Mutations in an antibody Fv designed against 3-dehydroquinate dehydratase

The target was a bacterial 3-dehydroquinate dehydratase, with the sequence: MAKFLLLNGPNLNLLGTREPQIYGSQTLAQICDTLREQAKAHGHVLEDFQSNAEHELVERVHRASREGIDFILINPGAFTHTSIALRDALLGVAIPFIEVHLSNVHAREPFRHKSYLSDVARGVIMGLGPKGYALALDAAIHLTQKN

The starting Fv, numbered sequentially along each chain, was: VH: QVQLVQSGAEVKKPGSSVKVSCKASGGLLLVLTISWVRQAPGQGLEWMGWIDVFFKETNYAQKFQGRVIITADESSNTAYMELNSLKSEDTAVYYCAKIKEEFADGSDQMILVGMDIWGQGTMVTVSS VL: DIVLTQTPLSLPVSLGDQASISCRSSQSLLYSKGNNSLHWYLQKPGQSPKLLIYKASNRASGVPDRFSGSGSGTDFTLKISRVEAEDLGVYFCSQNGQNSKYTFGAGTKLELK

Predicted structure:
Amino acid sequence: MAKFLLLNGPNLNLLGTREPQIYGSQTLAQICDTLREQAKAHGHVLEDFQSNAEHELVERVHRASREGIDFILINPGAFTHTSIALRDALLGVAIPFIEVHLSNVHAREPFRHKSYLSDVARGVIMGLGPKGYALALDAAIHLTQKN
Amino acid sequence: QVQLVQSGAEVKKPGSSVKVSCKASGGLLLVLTISWVRQAPGQGLEWMGWIDVFFKETNYAQKFQGRVIITADESSNTAYMELNSLKSEDTAVYYCAKIKEEFADGSDQMILVGMDIWGQGTMVTVSS
Amino acid sequence: DIVLTQTPLSLPVSLGDQASISCRSSQSLLYSKGNNSLHWYLQKPGQSPKLLIYKASNRASGVPDRFSGSGSGTDFTLKISRVEAEDLGVYFCSQNGQNSKYTFGAGTKLELK
């Protein structure tokens, strides 16, 4: 049994509220519920946390170490492109993580093309929408298994 | 890359049910939205419904509401369409298809568009 | 319930002809500027349908550039600049502009004179 932590950065709490035609208006809560079920089906536990506040994400990363979190999935939102603090927190606890983005950030504004996390992440998944979370969790489960 | 392979042809009696399978290969069913479309002999295409496997959400055509059940089994990587209370008018080729998804312009929001990968079809004949 | 009306229902052609198929929707399929929930398929005899055009004007992967889609709102057109033998079959328009539900037009059979 492994313990996973899903972190979501700013504005991801609005997901599914602005475009109701897409996926029947799936919200972040529905995504997190589905991922918890996916983890449980494989004999694991997933906890989730979302904040618009940088310090709350940093502190949640700090707590992950003492809570025995084995792997982090993180969609940092805008903090991808701005947060050295979040980068240093992730390096400091030395928990492996996968960086997740809903869209392909390289197909968007130039200021989204740089990540403070990608060079130290175990992997990056982007451009696959909400289902990218499911793929990231599947990868994290594989990477935490003995082989 | 993803391929959809359907179960074989079936002959059914009126009043019975049929369950057609659609197995994904070369990809994970979990990340797909699978649609079902039928075509009676010499006729056009008729959409029946779809399932978003990840969210476990279904959407059915009004005509089939109450008679069709679309499900997915993640462990076997297979989607299913079950049609109940069969009549001779239900004689058709039944297709599964993957719905193509795209991002809305410059956003993180996904939208559904056309059906880009189709199974080979399953002939279902309803006769006494 | 969005109805798609295709015209003509049968289109006899000679190889090398230009062909034009119309699809008219009972309601607007425009959901954002320049974006319409209208798609085109070709079904060759004995085969599964194949996606040709999505969102009115975007060619699907592997579709030759002699196929083009145009239109917005309620009126859409599929054009083939020069018909080849492999283009013969039935063309369907389809939409998903209301509650993510799909409908199809009745089809247009492209056949040799």

All structures and effects on binding were computed predictions, not measurements.

The first mutant changed heavy-chain Phe54 to Ser in CDR-H2, where the ring lay against target Thr34, Leu35, Lys131 and Ala134. Predicted binding held, and the starting design remained the running best. Serine reached only target Lys131, but heavy-chain Phe55 also met that lysine and heavy-chain Asp52 gained a hydrogen bond to target Gln26, perhaps offsetting the loss.

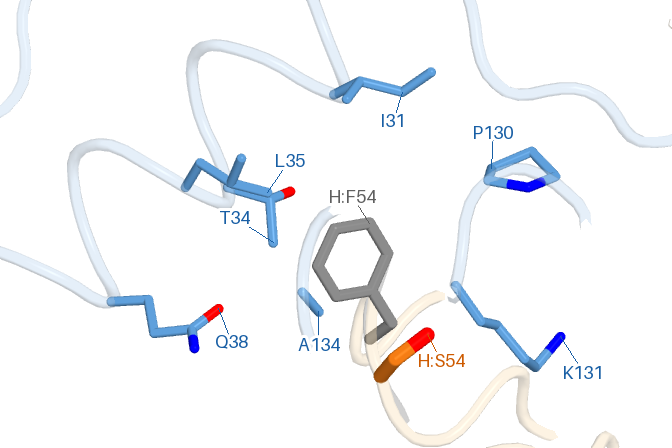
Heavy-chain Phe54 to Ser near target Thr34, Leu35, Lys131 and Ala134, with the old side chain gray, the new one orange and target residues blue. The close-ups each come from a single predicted structure, whose polar contacts are dashed; the text follows the consensus of the predictions, so the two can differ.

Light-chain Lys33 to Asp reversed the charge of a CDR-L1 residue with no steady target contact. The mutation was likely neutral for binding and was not kept. Aspartate touched and hydrogen bonded to target Tyr23, and light-chain Ser32 bonded to target Glu19, but these additions brought no evident advantage.

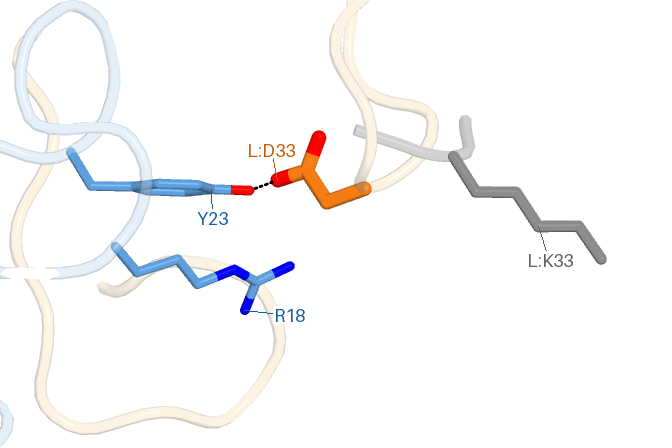
Light-chain Lys33 to Asp near target Arg18 and Tyr23, with the old binder laid onto the new pose.

Heavy-chain Asp105 to Glu lengthened a CDR-H3 side chain that also lacked a steady contact. This mutant was likely on par with the running best, which stayed unchanged. Glutamate preserved the charge and found no stable partner either, consistent with the small effect.

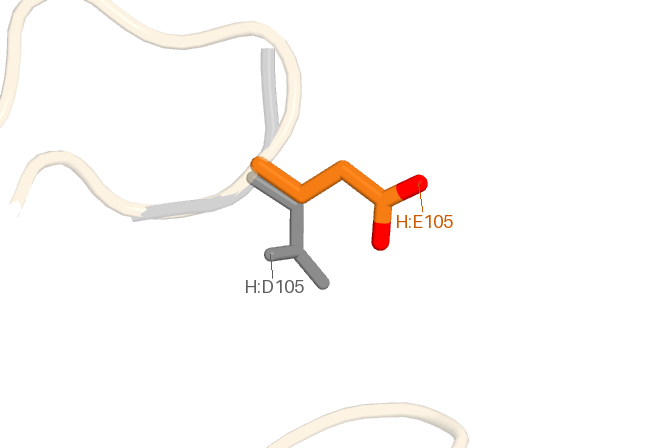
Heavy-chain Asp105 to Glu, with no target residue close enough to show.

Heavy-chain Val113 to Leu enlarged a hydrophobic CDR-H3 residue that did not engage the target. Predicted binding improved greatly, and the mutant became the running best. Leucine made no steady contact itself, but the pose shifted. Heavy-chain Trp50 and Asp52 met target Tyr23, the latter through a hydrogen bond, and heavy-chain Phe54 exchanged target Leu35 for Pro130. The benefit was probably indirect, perhaps arising from how the larger side chain supported the loop.

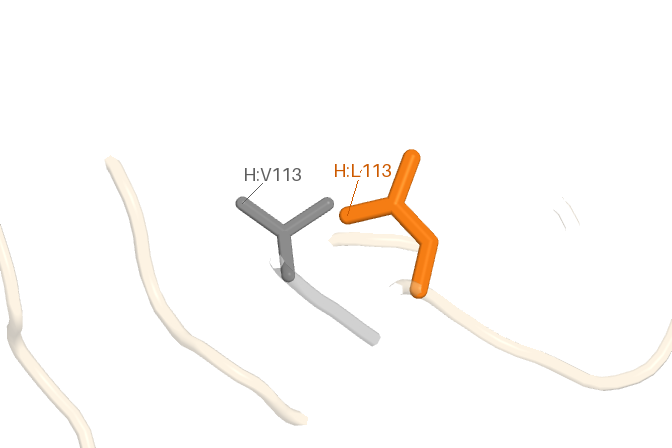
Heavy-chain Val113 to Leu, with no target residue near enough to draw.

The next mutant combined heavy-chain Phe54 to Leu, Ser107 to His, Asp108 to Asn and Met110 to His. Phe54 had rested on target Ile31, Thr34, Pro130, Lys131 and Ala134, while the other three touched target Glu19 (faintly), Leu15 and Pro130, respectively. The combination was likely highly detrimental relative to the running best and was discarded. In a shifted pose, Leu54 lost target Ile31 and Pro130, His110 moved to target Tyr23, and the salt bridge from heavy-chain Lys56 to target Glu37 disappeared. Reduced nonpolar cover of target Pro130 may have mattered, but no mutation could be singled out, particularly as serine had earlier been tolerated at position 54.

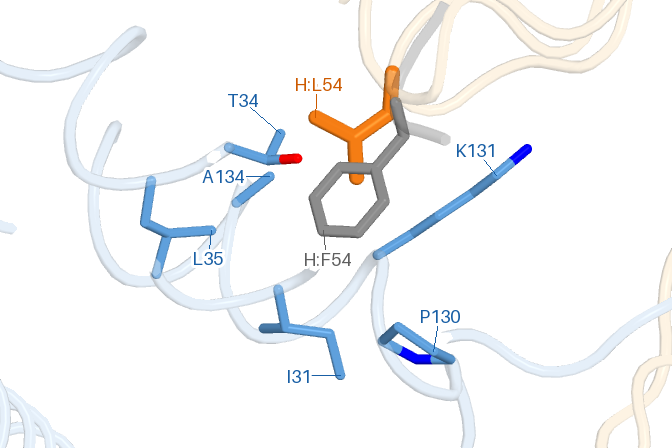
Heavy-chain Phe54 to Leu among target Ile31, Thr34, Pro130, Lys131 and Ala134.

Heavy-chain Leu32 to Asp, Glu57 to Ile, Ser107 to Phe and Ile111 to Arg were then tested together. Leu32 had grazed target Lys131, Glu57 lay against target Tyr23, Ser107 brushed target Glu19, and Ile111 had no steady partner. The mutant was likely a far poorer binder than the running best and was dropped. Phe107 reached target Leu14 and Arg18, but the pose moved, Ile57 only skimmed target Tyr23 and Gln26, and heavy-chain Phe54 left target Pro130. Asp32 and Arg111 put charges in formerly hydrophobic positions without gaining salt bridges to the target, which may have unsettled the loops.

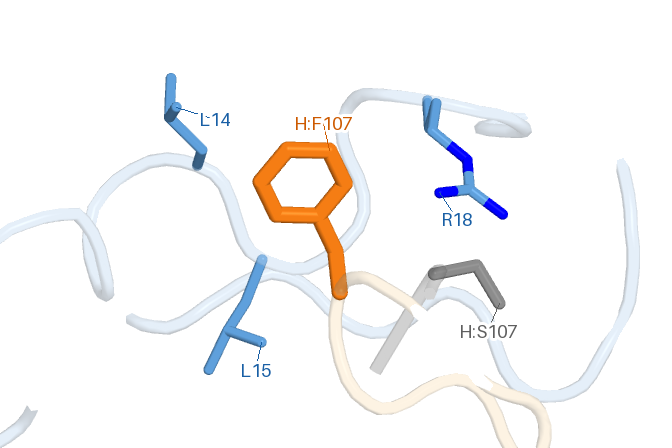
Heavy-chain Ser107 to Phe near target Leu14, Leu15 and Arg18, with the old binder superimposed on the new pose.

Heavy-chain Leu30 to Phe altered a CDR-H1 residue that touched target Gln38. Predicted binding worsened sharply, and leucine was retained. The ring settled on target Leu135 in a shifted pose, while heavy-chain Leu28, Val31 and Trp50 lost their packing with target Asp138, Lys131 and Tyr23, respectively. The bulkier side chain probably displaced the loop from the target helices.

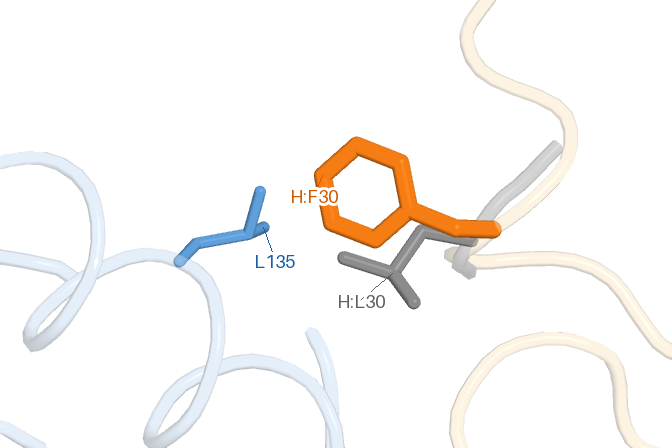
Heavy-chain Leu30 to Phe beside target Leu135, with the old binder laid onto the new pose.

Heavy-chain Trp50 to Thr removed the CDR-H2 ring that lay against target Tyr23. The mutation was likely very detrimental to binding and was not adopted. Threonine made no steady contact, the pose changed, and heavy-chain Leu28, Leu30 and Val31 all lost contacts despite new hydrogen bonds elsewhere to target Gln26. Such widespread changes suggested that tryptophan helped position the loops as well as touching the target.

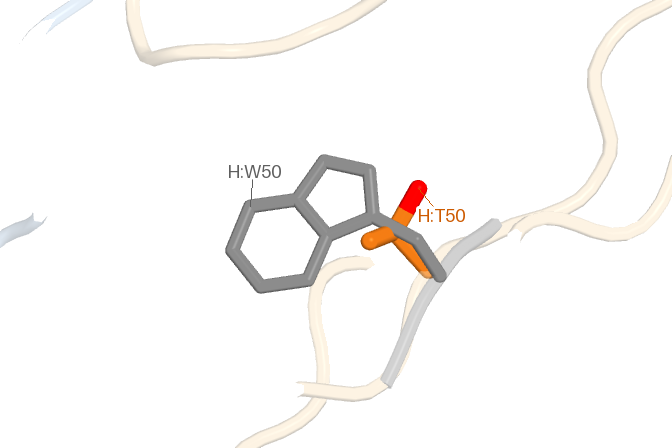
Heavy-chain Trp50 to Thr, with the old binder overlaid on the new pose and no target residue within drawing range.

Another mutant carried heavy-chain Phe103 to Glu, Asp105 to Glu, Gln109 to Gly and Met110 to Gln, all in CDR-H3. Phe103 had covered target Leu102, Ser103, Gly129 and Pro130, and the others touched target Ser103, Gln21 and Pro130, respectively. It was likely a much weaker binder than the running best and was set aside. Glu103 kept only target Ser103, bonding to its backbone, Glu105 lost contact, and Gly109 made only glancing contacts. Gln110 formed a backbone hydrogen bond with target Tyr23. The polar replacements plausibly failed to make up for lost hydrophobic packing around target Leu102 and Pro130, although the effects were not separated.

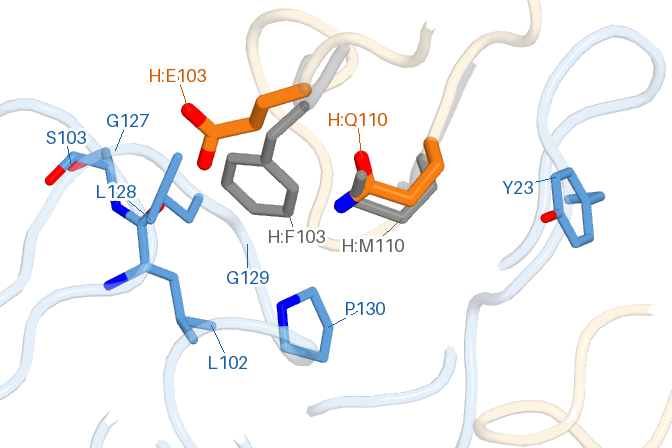
Heavy-chain Phe103 to Glu and Met110 to Gln near target Tyr23, Leu102, Ser103, Gly129 and Pro130.

Heavy-chain Asp105 to Glu, Ser107 to Thr and Gln109 to Arg were next combined with light-chain Lys33 to Asp. The heavy-chain residues had touched target Ser103, Glu19 (faintly) and Gln21, respectively, while the lysine had no steady contact. Predicted binding improved greatly, and all four mutations entered the running best. Arg109 hydrogen bonded to the backbone of target Gly16, Arg18, Tyr23 and Gly24, Glu105 formed a salt bridge with target Arg108, and Thr107 met target Tyr23. Light-chain Asp33 remained unengaged, and heavy-chain Trp50, Asp52 and Glu57 released target Tyr23. Arginine's long reach and hydrogen-bond donors suit the exposed carbonyls of a loop, making it a plausible contributor, but it was never tested alone. The Glu105 and Asp33 mutations had each appeared neutral in the starting design.

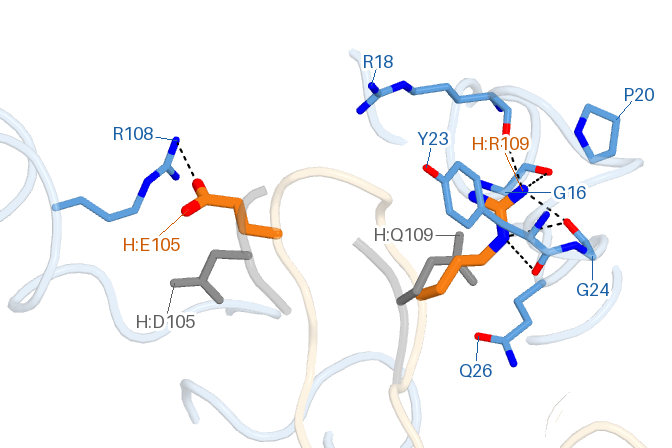
Heavy-chain Gln109 to Arg and Asp105 to Glu with target Gly16, Arg18, Tyr23, Gly24 and Arg108.

Heavy-chain Leu28 to His changed a CDR-H1 residue resting against target Asp138. The mutation was likely detrimental relative to the running best and was not carried forward. Histidine kept that contact and added a hydrogen bond to the same aspartate, so the contacts did not explain the decline.

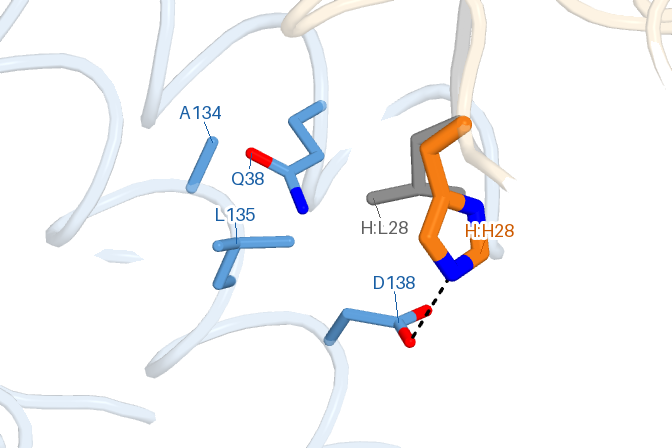
Heavy-chain Leu28 to His near target Gln38, Ala134, Leu135 and Asp138.

Heavy-chain Val31 to Leu enlarged the CDR-H1 side chain lying against target Lys131 and Leu135. The mutant was likely a far poorer binder, so valine stayed. Leucine still touched target Leu135 but held target Lys131 only through a backbone hydrogen bond. Heavy-chain Leu28, Leu30 and Phe54 lost target Asp138, Thr34 and Pro130, respectively, suggesting that extra bulk here pushed neighboring residues off the target.

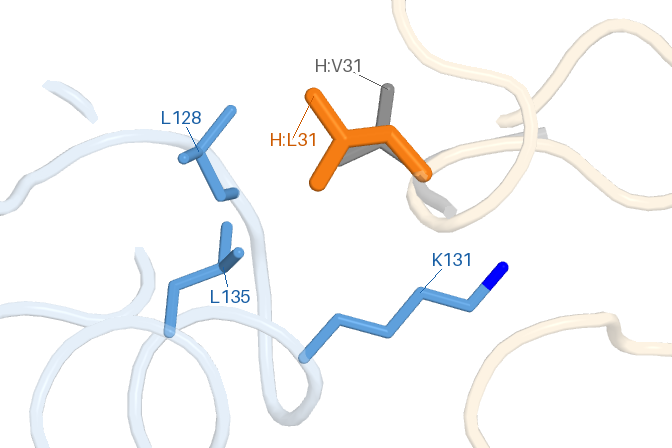
Heavy-chain Val31 to Leu near target Leu128, Lys131 and Leu135, with the old binder laid onto the new pose.

A further mutant combined heavy-chain Leu28 to Phe, Phe103 to Asn, Glu105 to Asp and Asp108 to Glu. Leu28 had touched target Asp138, Phe103 covered target Leu102, Gly129 and Pro130, Glu105 paired with target Arg108, and Asp108 met target Leu15. Predicted binding worsened greatly, leaving the running best unchanged. Phe28 added target Gln38 and Ala134 in a shifted pose, and Glu108 moved to target Leu102. However, Asn103 reached only target Gly127, the shorter Asp105 lost the salt bridge, and heavy-chain Arg109 lost its bond to target Gly16. A loosened CDR-H3 was the likely cause, though no single mutation could be blamed.

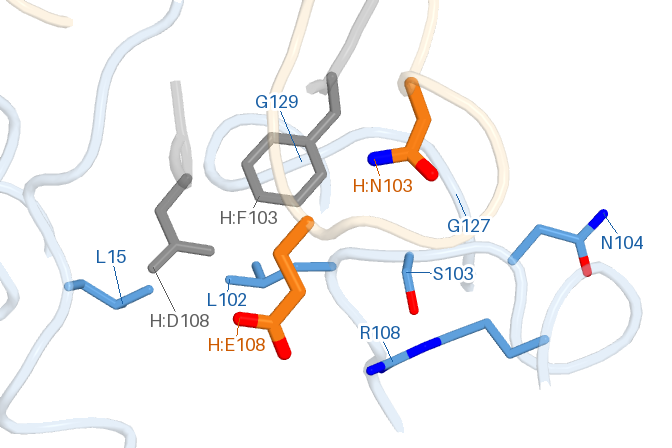
Heavy-chain Phe103 to Asn and Asp108 to Glu near target Leu15, Leu102, Ser103, Gly127 and Gly129.

Heavy-chain Val31 to Tyr placed an aromatic ring where valine met target Lys131 and Leu135. The mutation was likely highly detrimental to binding and was rejected. The complex could not be modelled with confidence, so new contacts were not assigned, but the result agreed with the leucine mutant in suggesting little spare room.

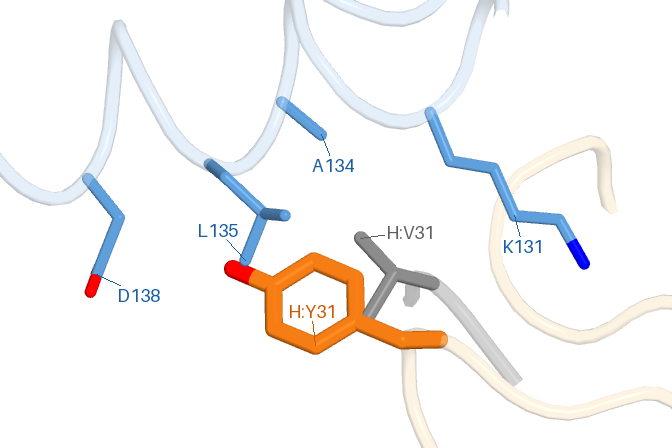
Heavy-chain Val31 to Tyr near target Lys131, Ala134, Leu135 and Asp138.

The best design overall carried heavy-chain Asp105 to Glu, Ser107 to Thr, Gln109 to Arg and Val113 to Leu, with light-chain Lys33 to Asp. It had a confidently modelled interface and was predicted to bind far better than the starting design. Its sequence was: VH: QVQLVQSGAEVKKPGSSVKVSCKASGGLLLVLTISWVRQAPGQGLEWMGWIDVFFKETNYAQKFQGRVIITADESSNTAYMELNSLKSEDTAVYYCAKIKEEFAEGTDRMILLGMDIWGQGTMVTVSS VL: DIVLTQTPLSLPVSLGDQASISCRSSQSLLYSDGNNSLHWYLQKPGQSPKLLIYKASNRASGVPDRFSGSGSGTDFTLKISRVEAEDLGVYFCSQNGQNSKYTFGAGTKLELK

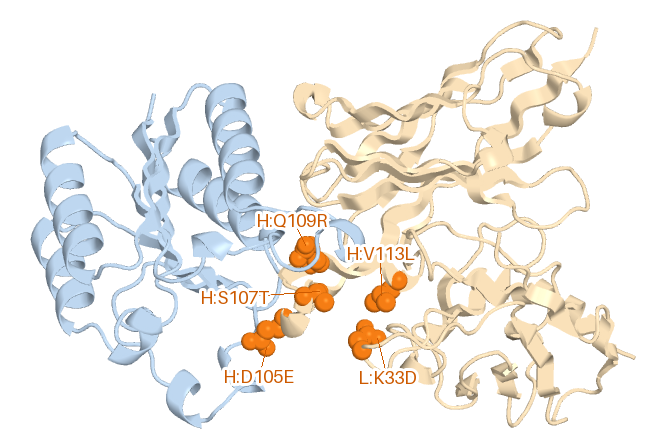
The final complex, with the target pale blue, the binder pale orange and side chains that differ from the start as orange spheres.

The predictions favored an interface carried by the heavy chain. Target Lys131 was held by salt bridges from heavy-chain Asp52 and Glu101 and a hydrogen bond from heavy-chain Thr33, while target Glu37 paired with heavy-chain Lys56. The surrounding helices suited aliphatic heavy-chain residues, namely Leu28, Leu30 and a compact Val31. Heavy-chain Phe54, Phe55, Phe103 and Met110 provided nonpolar cover around target Pro130, although position 54 tolerated serine in the starting design. Heavy-chain Trp50 and Leu113 were favored, probably as loop supports. As a group, the preferred CDR-H3 changes supplied Arg109 for the backbone of the target loop from Gly16 to Gly24, Thr107 for target Tyr23, and Glu105 for target Arg108. The predictions argued against histidine at heavy-chain position 28, added bulk at 30 or 31 and a small residue at 50, and, on the weaker evidence of combined mutations, against polar replacements at 103 and 110.